# Editing a minibinder against a universal stress protein

Our target is a universal stress protein, from a family that helps bacteria and other organisms endure harsh conditions.

Here is its sequence: MAPDKIVVGCDGSSCANAALAVAARTALDTGDELVLVFASEPPGRVGEEFRAYREALEERGREILKEAERVAREAGVETITTRIVGERPAEALNDVAEELDARMLVVGSYGESPLRSAILGSVPHKLLQISSTPVLCVRG

The site centres on the target's strand from V135 to V138 and the loop leading into it, S131 to P134. Nearby lie two further patches, one formed by L120, H125 and L128, the other by a helix carrying R25, T26 and D29.

We start from this 84-residue minibinder: DLFEEAMKRAGITDEDVAKLKAAGFDLSYDPKHDALVLPNPDPDKPLDPDDPNFAKLFPPGFLKHPGTEIYLSNKEAWEKFLAR

Its third strand pairs with the target's strand, its fourth helix rests on the adjoining loop, and its own loops reach the two patches. All structures and binding effects here are computed and would need confirming by experiment. We build each mutant on the best design so far, which we call the baseline.

## D30->P

Against the starting baseline, D30->P loses on predicted affinity. The binder's D30 sits in its first strand with no lasting target contact, yet the mutant cannot be placed reliably on the target. Proline lacks a backbone NH and suits strands poorly, so it may disturb the binder's own fold.

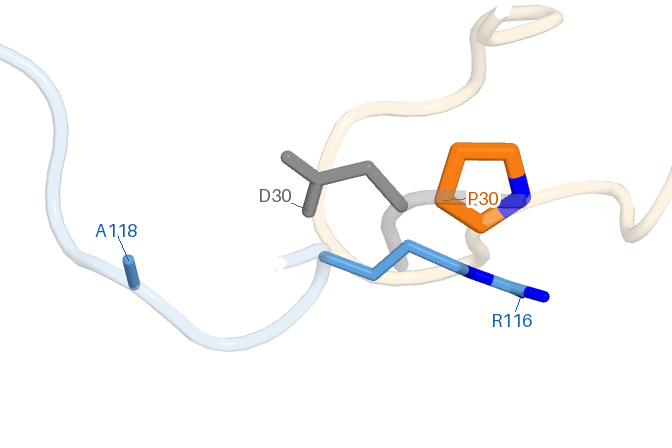
D30->P, with the old side chain in gray, the new one in orange, and the target's R116 and A118 in blue. Each close-up shows one of several predicted models, with close polar atoms joined by dashes; the text goes by what most predictions agree on, which may be fewer bonds.

## L63->K/H65->Y

The L63->K/H65->Y mutant is predicted to perform better than the baseline, and we keep both loop edits. Where L63 has no steady contact, K63 lies against the target's D29, though close to the like charge of R25. H65 rests on the target's V22 and R25, whereas Y65 rests on R25 and T26 and hydrogen-bonds to D29 and the R25 backbone. Those bonds plausibly help, but we cannot divide the credit between the edits.

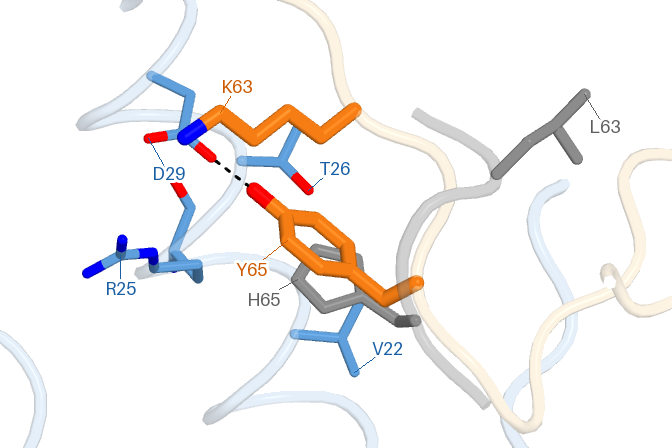
L63->K/H65->Y beside the target's V22, R25, T26 and D29.

## F62->S

We set F62->S against the baseline, and its computed binding is far inferior. The binder's F62 leans from its loop onto the target's T26, and with serine no dependable binding arrangement emerges. The large ring probably supports both that contact and the loop's shape.

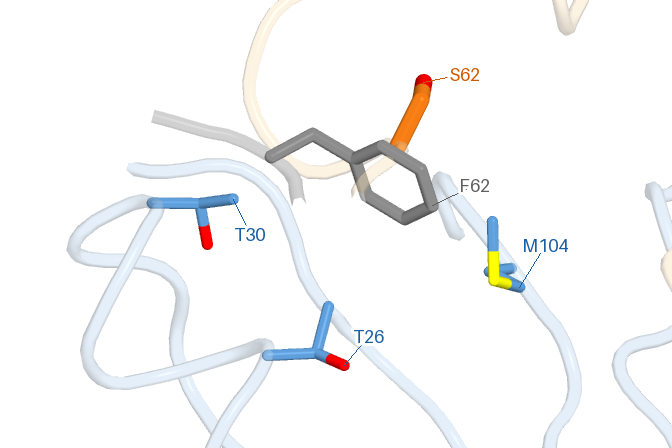
F62->S with the target's T26, T30 and M104.

## E69->L/Y71->Q

E69->L/Y71->Q loses heavily to the baseline on predicted affinity. In the binder's pairing strand, E69 forms a salt bridge with the target's R139, while Y71 covers the target's L120, L128 and C137. The mutant has no trustworthy pose. Losing the charge, the aromatic surface or both could be responsible.

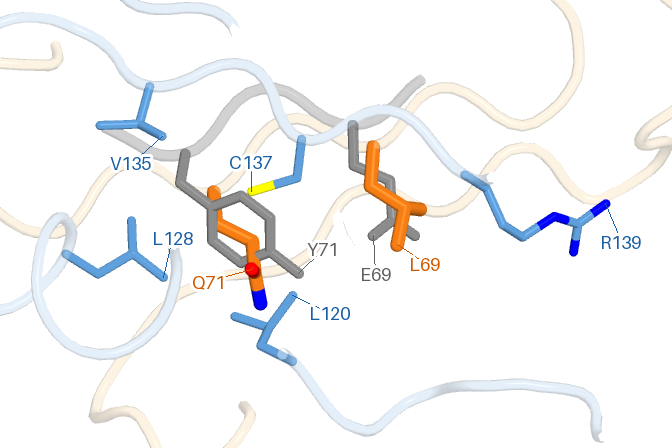
E69->L/Y71->Q among the target's L120, L128, V135, C137 and R139.

## G61->H

G61->H is expected to perform worse than the baseline. The binder's G61 only grazes the target's D29 and T30, and the mutant's placement is uncertain. Glycine allows backbone angles that other residues resist, so this loop may need its flexibility or its small size.

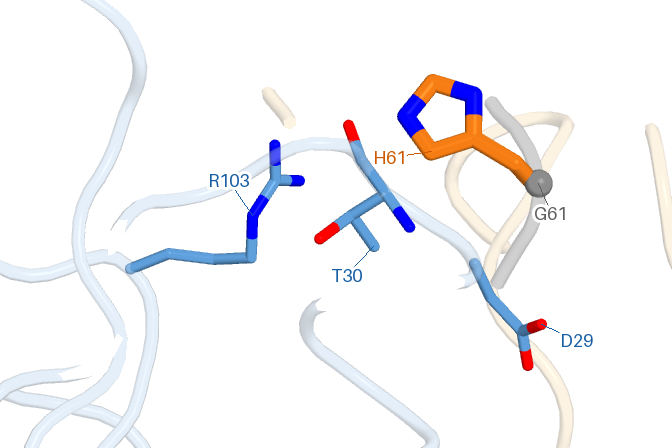
G61->H near the target's D29, T30 and R103.

## Y65->F/N74->P

Compared with the baseline, Y65->F/N74->P shows far inferior modelled binding. Phenylalanine lacks the hydroxyl that Y65 offers to the target's D29, and proline constrains the binder loop where N74 brushes the target's S131 and S132. We get no reliable complex, and either edit could be the cause.

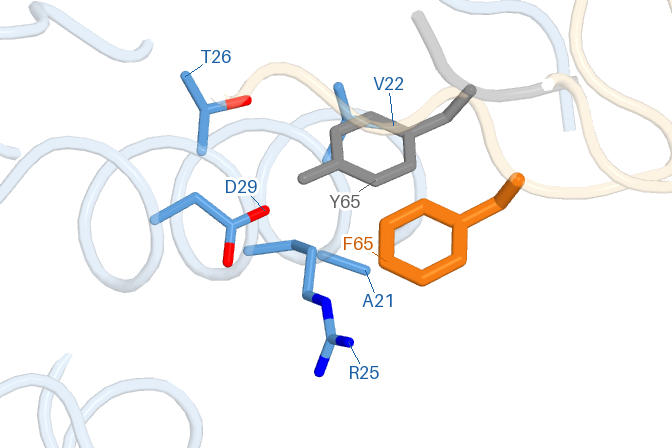
Y65->F with the target's V22, R25, T26 and D29.

## E69->N

E69->N loses to the baseline on predicted affinity by a wide margin. The binder's E69 pairs its backbone with the target's C137 and its charge with R139. Asparagine is shorter, neutral and less at home in strands, so it may weaken both interactions, though the mutant's pose is too uncertain to tell.

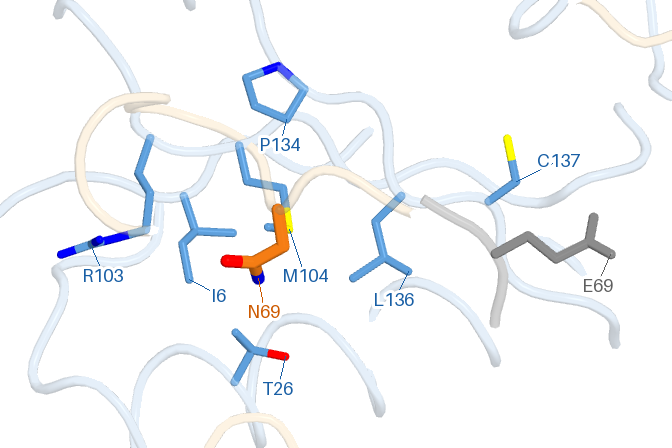
E69->N, laid onto the earlier design's pose, with target residues including M104, P134, L136 and C137.

## P60->L

P60->L is predicted to perform far worse than the baseline. The binder's P60 merely skims the target's D29 and T30, yet the mutant finds no convincing position. Contacts explain little here; proline's rigidity may hold the loop in shape for its neighbours.

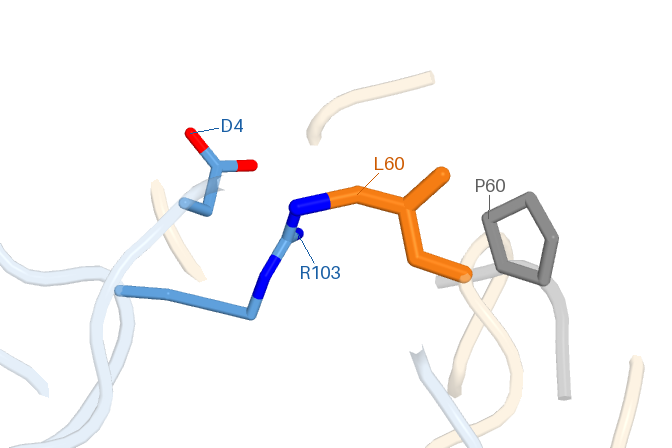
P60->L near the target's D4 and R103.

## L72->F

We set L72->F against the baseline, and its computed binding is superior, so the edit stays. Both side chains reach from the binder's pairing strand to the target's P134. Nearby, the binder's A77 gains contact with the target's T133, while the binder's F81 leaves P134. Aromatic rings often stack well on proline, which may explain the gain.

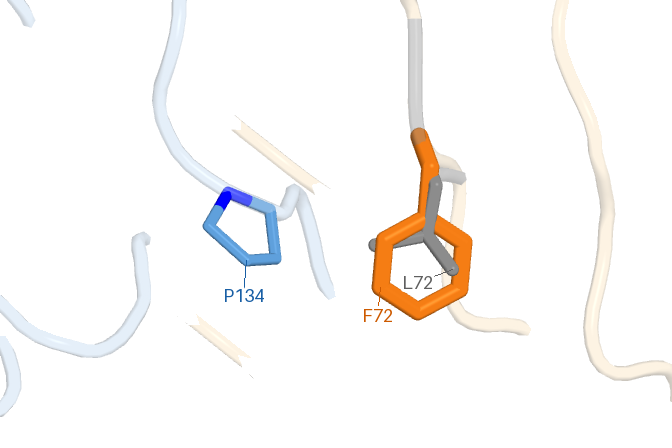
L72->F beside the target's P134.

## H33->M/E76->K

H33->M/E76->K loses badly to the baseline on predicted affinity. In the binder's loop, methionine still touches the target's L120, H125 and L128, but gives up histidine's hydrogen bond to H125. In the fourth helix, lysine still touches the target's S132, but gives up glutamate's hydrogen bond there. Packing alone seems insufficient, although we cannot say which edit costs more.

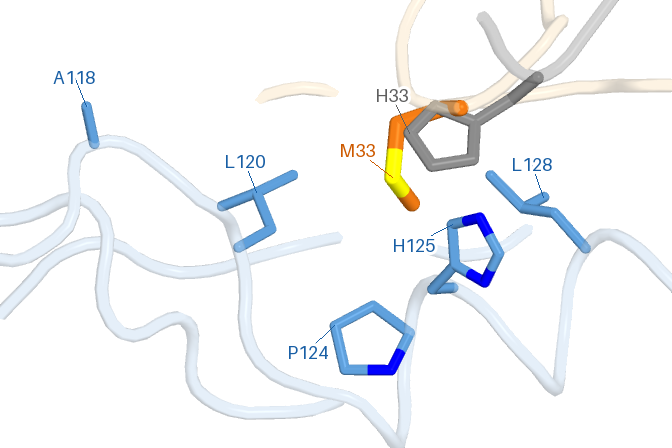
H33->M with the target's L120, P124, H125 and L128.

## L57->I/S73->K

L57->I/S73->K is expected to perform better than the baseline, and we carry both edits forward. Position 57, in the binder's third helix, has no persistent target contact before or after. At loop position 73, serine's hydrogen bond to the backbone of the target's L128 gives way to lysine lying against that residue, and the binder's N74 loses a bond to the target's S131. Lysine's long hydrocarbon stem may suit a leucine neighbour, or isoleucine may help within the binder.

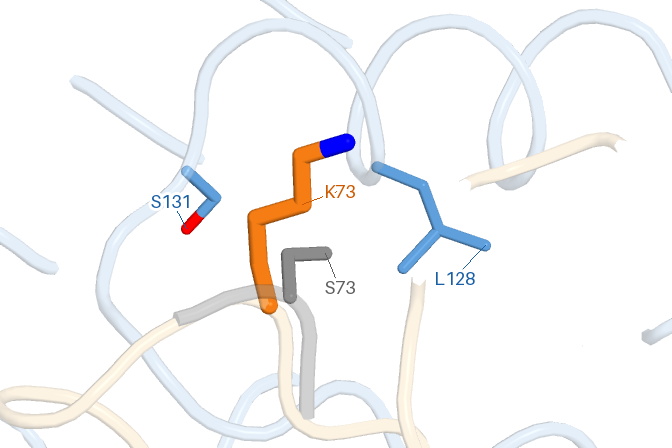
S73->K beside the target's L128 and S131.

## E69->Q/A77->L

Next to the baseline, E69->Q/A77->L has far inferior modelled binding. In this baseline, the binder's E69 bonds backbone to backbone with the target's C137, and A77 does likewise with the target's S132 while nestling against T133 and P134. The mutant cannot be positioned with confidence. Glutamine removes a charge and leucine may crowd a close approach, so both are suspects.

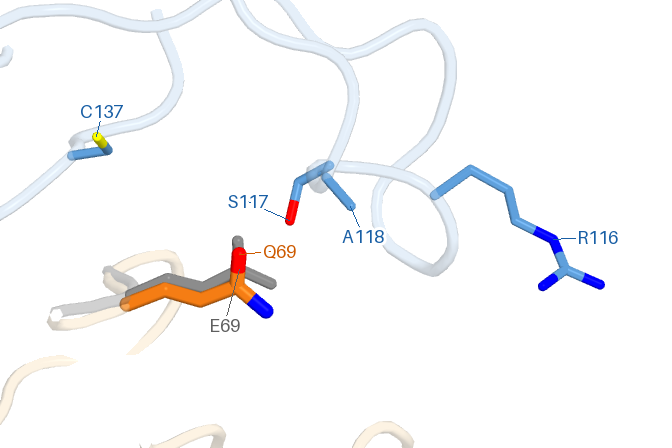
E69->Q with the target's R116, S117, A118 and C137.

## P41->I

Against the baseline, P41->I wins on predicted affinity, and we keep it. Neither proline nor isoleucine at this binder loop position makes a steady contact with the target, so the contacts don't explain the result. An effect on the loop's own shape is one possibility.

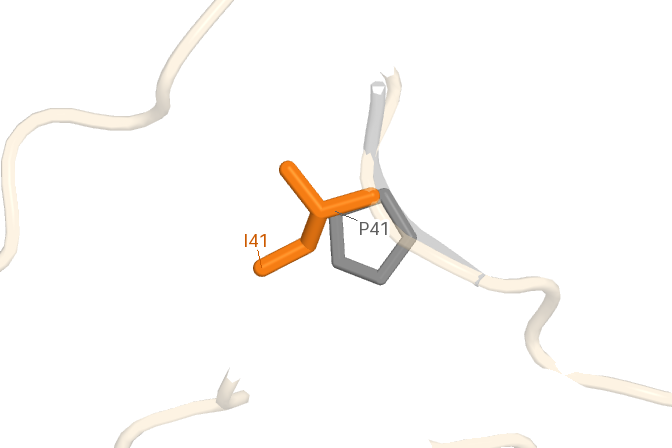
P41->I, with no target residue close enough to draw.

## H33->T/G61->A

H33->T/G61->A is predicted to perform far worse than the baseline. The short threonine reaches only the target's L128, surrendering L120, H125 and the hydrogen bond. Alanine, like glycine before it, hardly touches the target's D29. The shrunken contact at position 33 is the more visible explanation, but replacing the loop glycine may also hurt.

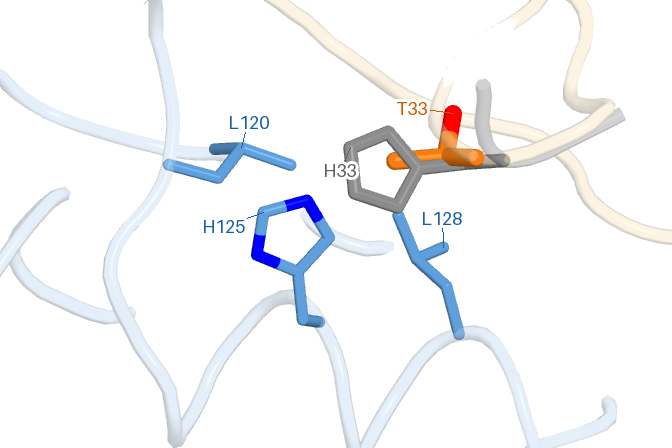
H33->T facing the target's L120, H125 and L128.

## F81->W

We compare F81->W with the baseline and find its computed binding far inferior. The binder's F81, in the fourth helix, now rests on the target's M104. Tryptophan keeps that contact and adds the target's P134, so touching more is no guarantee of a better design. Perhaps the larger ring fits awkwardly where the binder's F72 already meets P134.

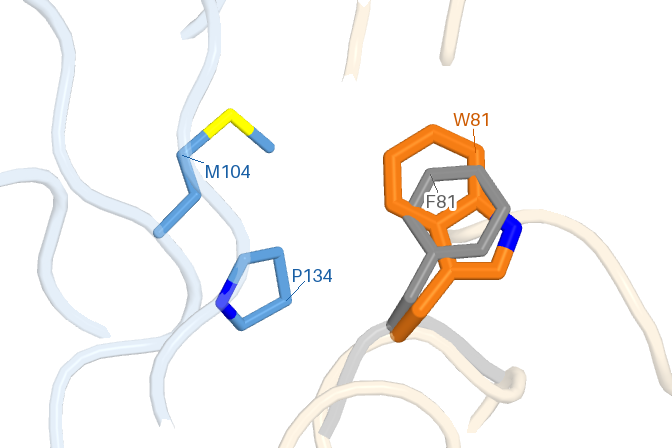
F81->W beside the target's M104 and P134.

## P59->Q

P59->Q falls far behind the baseline on predicted affinity. Both residues lie against the target's R103, so the contacts offer no explanation. As with its neighbour P60, we can suspect that the binder relies on proline to stiffen this loop.

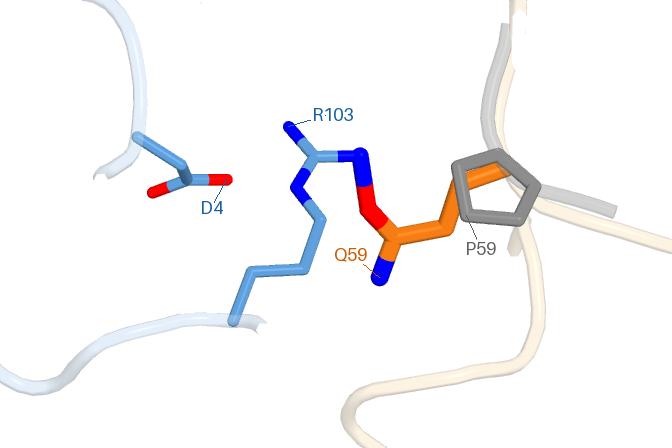
P59->Q near the target's D4 and R103.

## K63->G/R84->E

K63->G/R84->E is expected to perform far worse than the baseline. Glycine abandons lysine's contact with the target's D29 and may loosen the loop, while the binder's F81 also slips off the target's M104. Position 84, at the binder's end, has no lasting contact either way. Both edits make the binder more negative, which may be unwelcome near the target's aspartates.

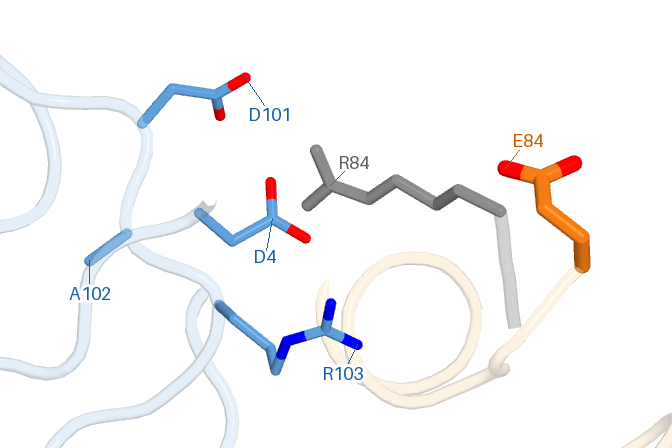
R84->E with the target's D4, D101, A102 and R103.

## N40->W/N74->T

Set against the baseline, N40->W/N74->T shows inferior modelled binding. In one binder loop, tryptophan loses N40's faint touch on the target's R139. In another, N74 sits against the target's S132 and hydrogen-bonds to it, whereas threonine only grazes S131 and S132. That lost bond is a plausible cause, though the edits are not tested apart.

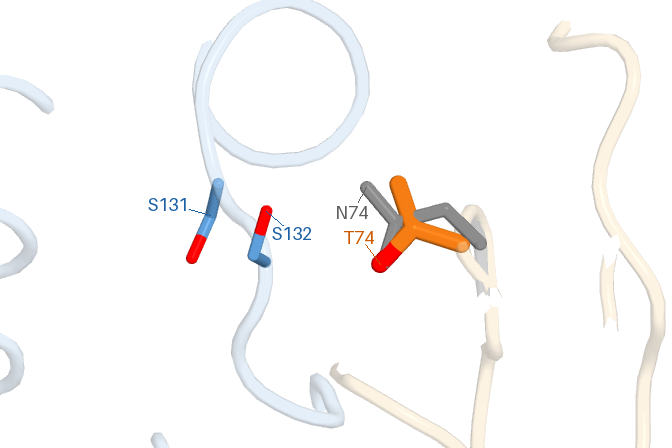
N74->T beside the target's S131 and S132.

## A77->I

A77->I loses heavily to the baseline on predicted affinity. Isoleucine touches the target's S132 and P134, but alanine's backbone hydrogen bond to S132 is gone. The binder's N74 and E76 also lose contacts with that serine, and new ones between the binder's R84 and the target's D101 do not compensate. The branched side chain probably props the helix away from the target's loop.

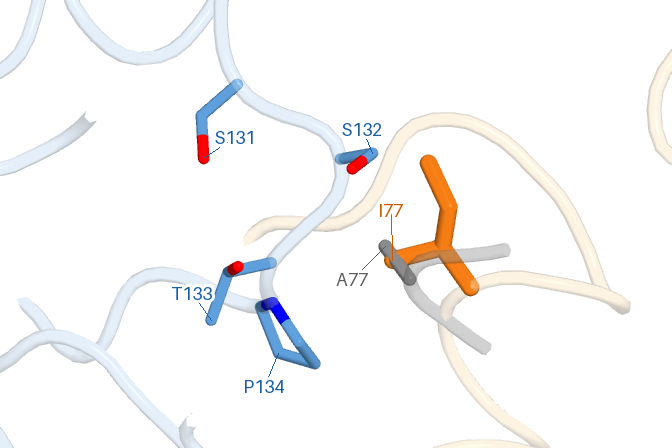
A77->I with the target's S131, S132, T133 and P134.

## The edits carried forward

The best design overall carries P41->I/L57->I/L63->K/H65->Y/L72->F/S73->K. It is predicted to bind far better than the start, with a confidently modelled interface.

Here is its sequence: DLFEEAMKRAGITDEDVAKLKAAGFDLSYDPKHDALVLPNIDPDKPLDPDDPNFAKIFPPGFKKYPGTEIYFKNKEAWEKFLAR

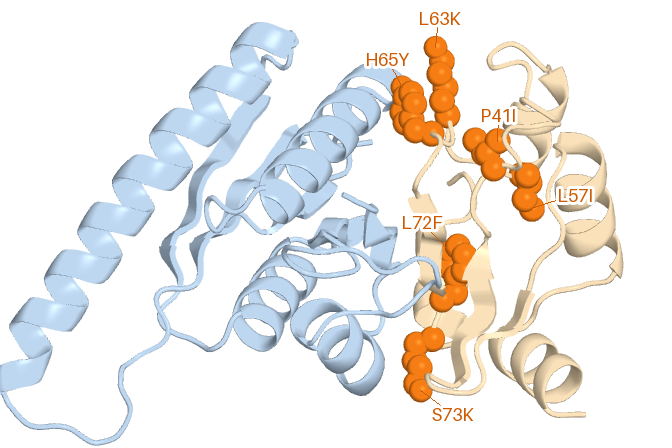
The whole final complex, with the target in pale blue, the binder in pale orange, and side chains that differ from the start as orange spheres.

## What this target wants from a binder

The predictions favor a binder strand that pairs with the backbone of the target's V135, C137 and R139. Along it, they favor glutamate at 69 facing the target's R139 and phenylalanine at 72 on the target's P134. Every mutant that replaces E69 fares far worse. The tyrosine at 71, covering the target's L120 and L128, also stays, though it is never tested alone.

Against the target's S132 to P134 loop, they favor a small alanine at binder position 77, with phenylalanine rather than tryptophan nearby at 81. Paired edits suggest, less firmly, hydrogen-bonding side chains at 74 and 76, lysine at 73, and histidine at 33 to bond with the target's H125.

Along the target's helix, they favor an aromatic ring at binder position 62, with lysine at 63 and tyrosine at 65 together engaging the target's D29. They also favor keeping the binder's P59, P60 and G61, probably for the loop's shape.

Finally, the predictions steer us away from proline in the binder's first strand, from extra bulk at 77 or 81, and from assuming that a residue with little target contact is free to change.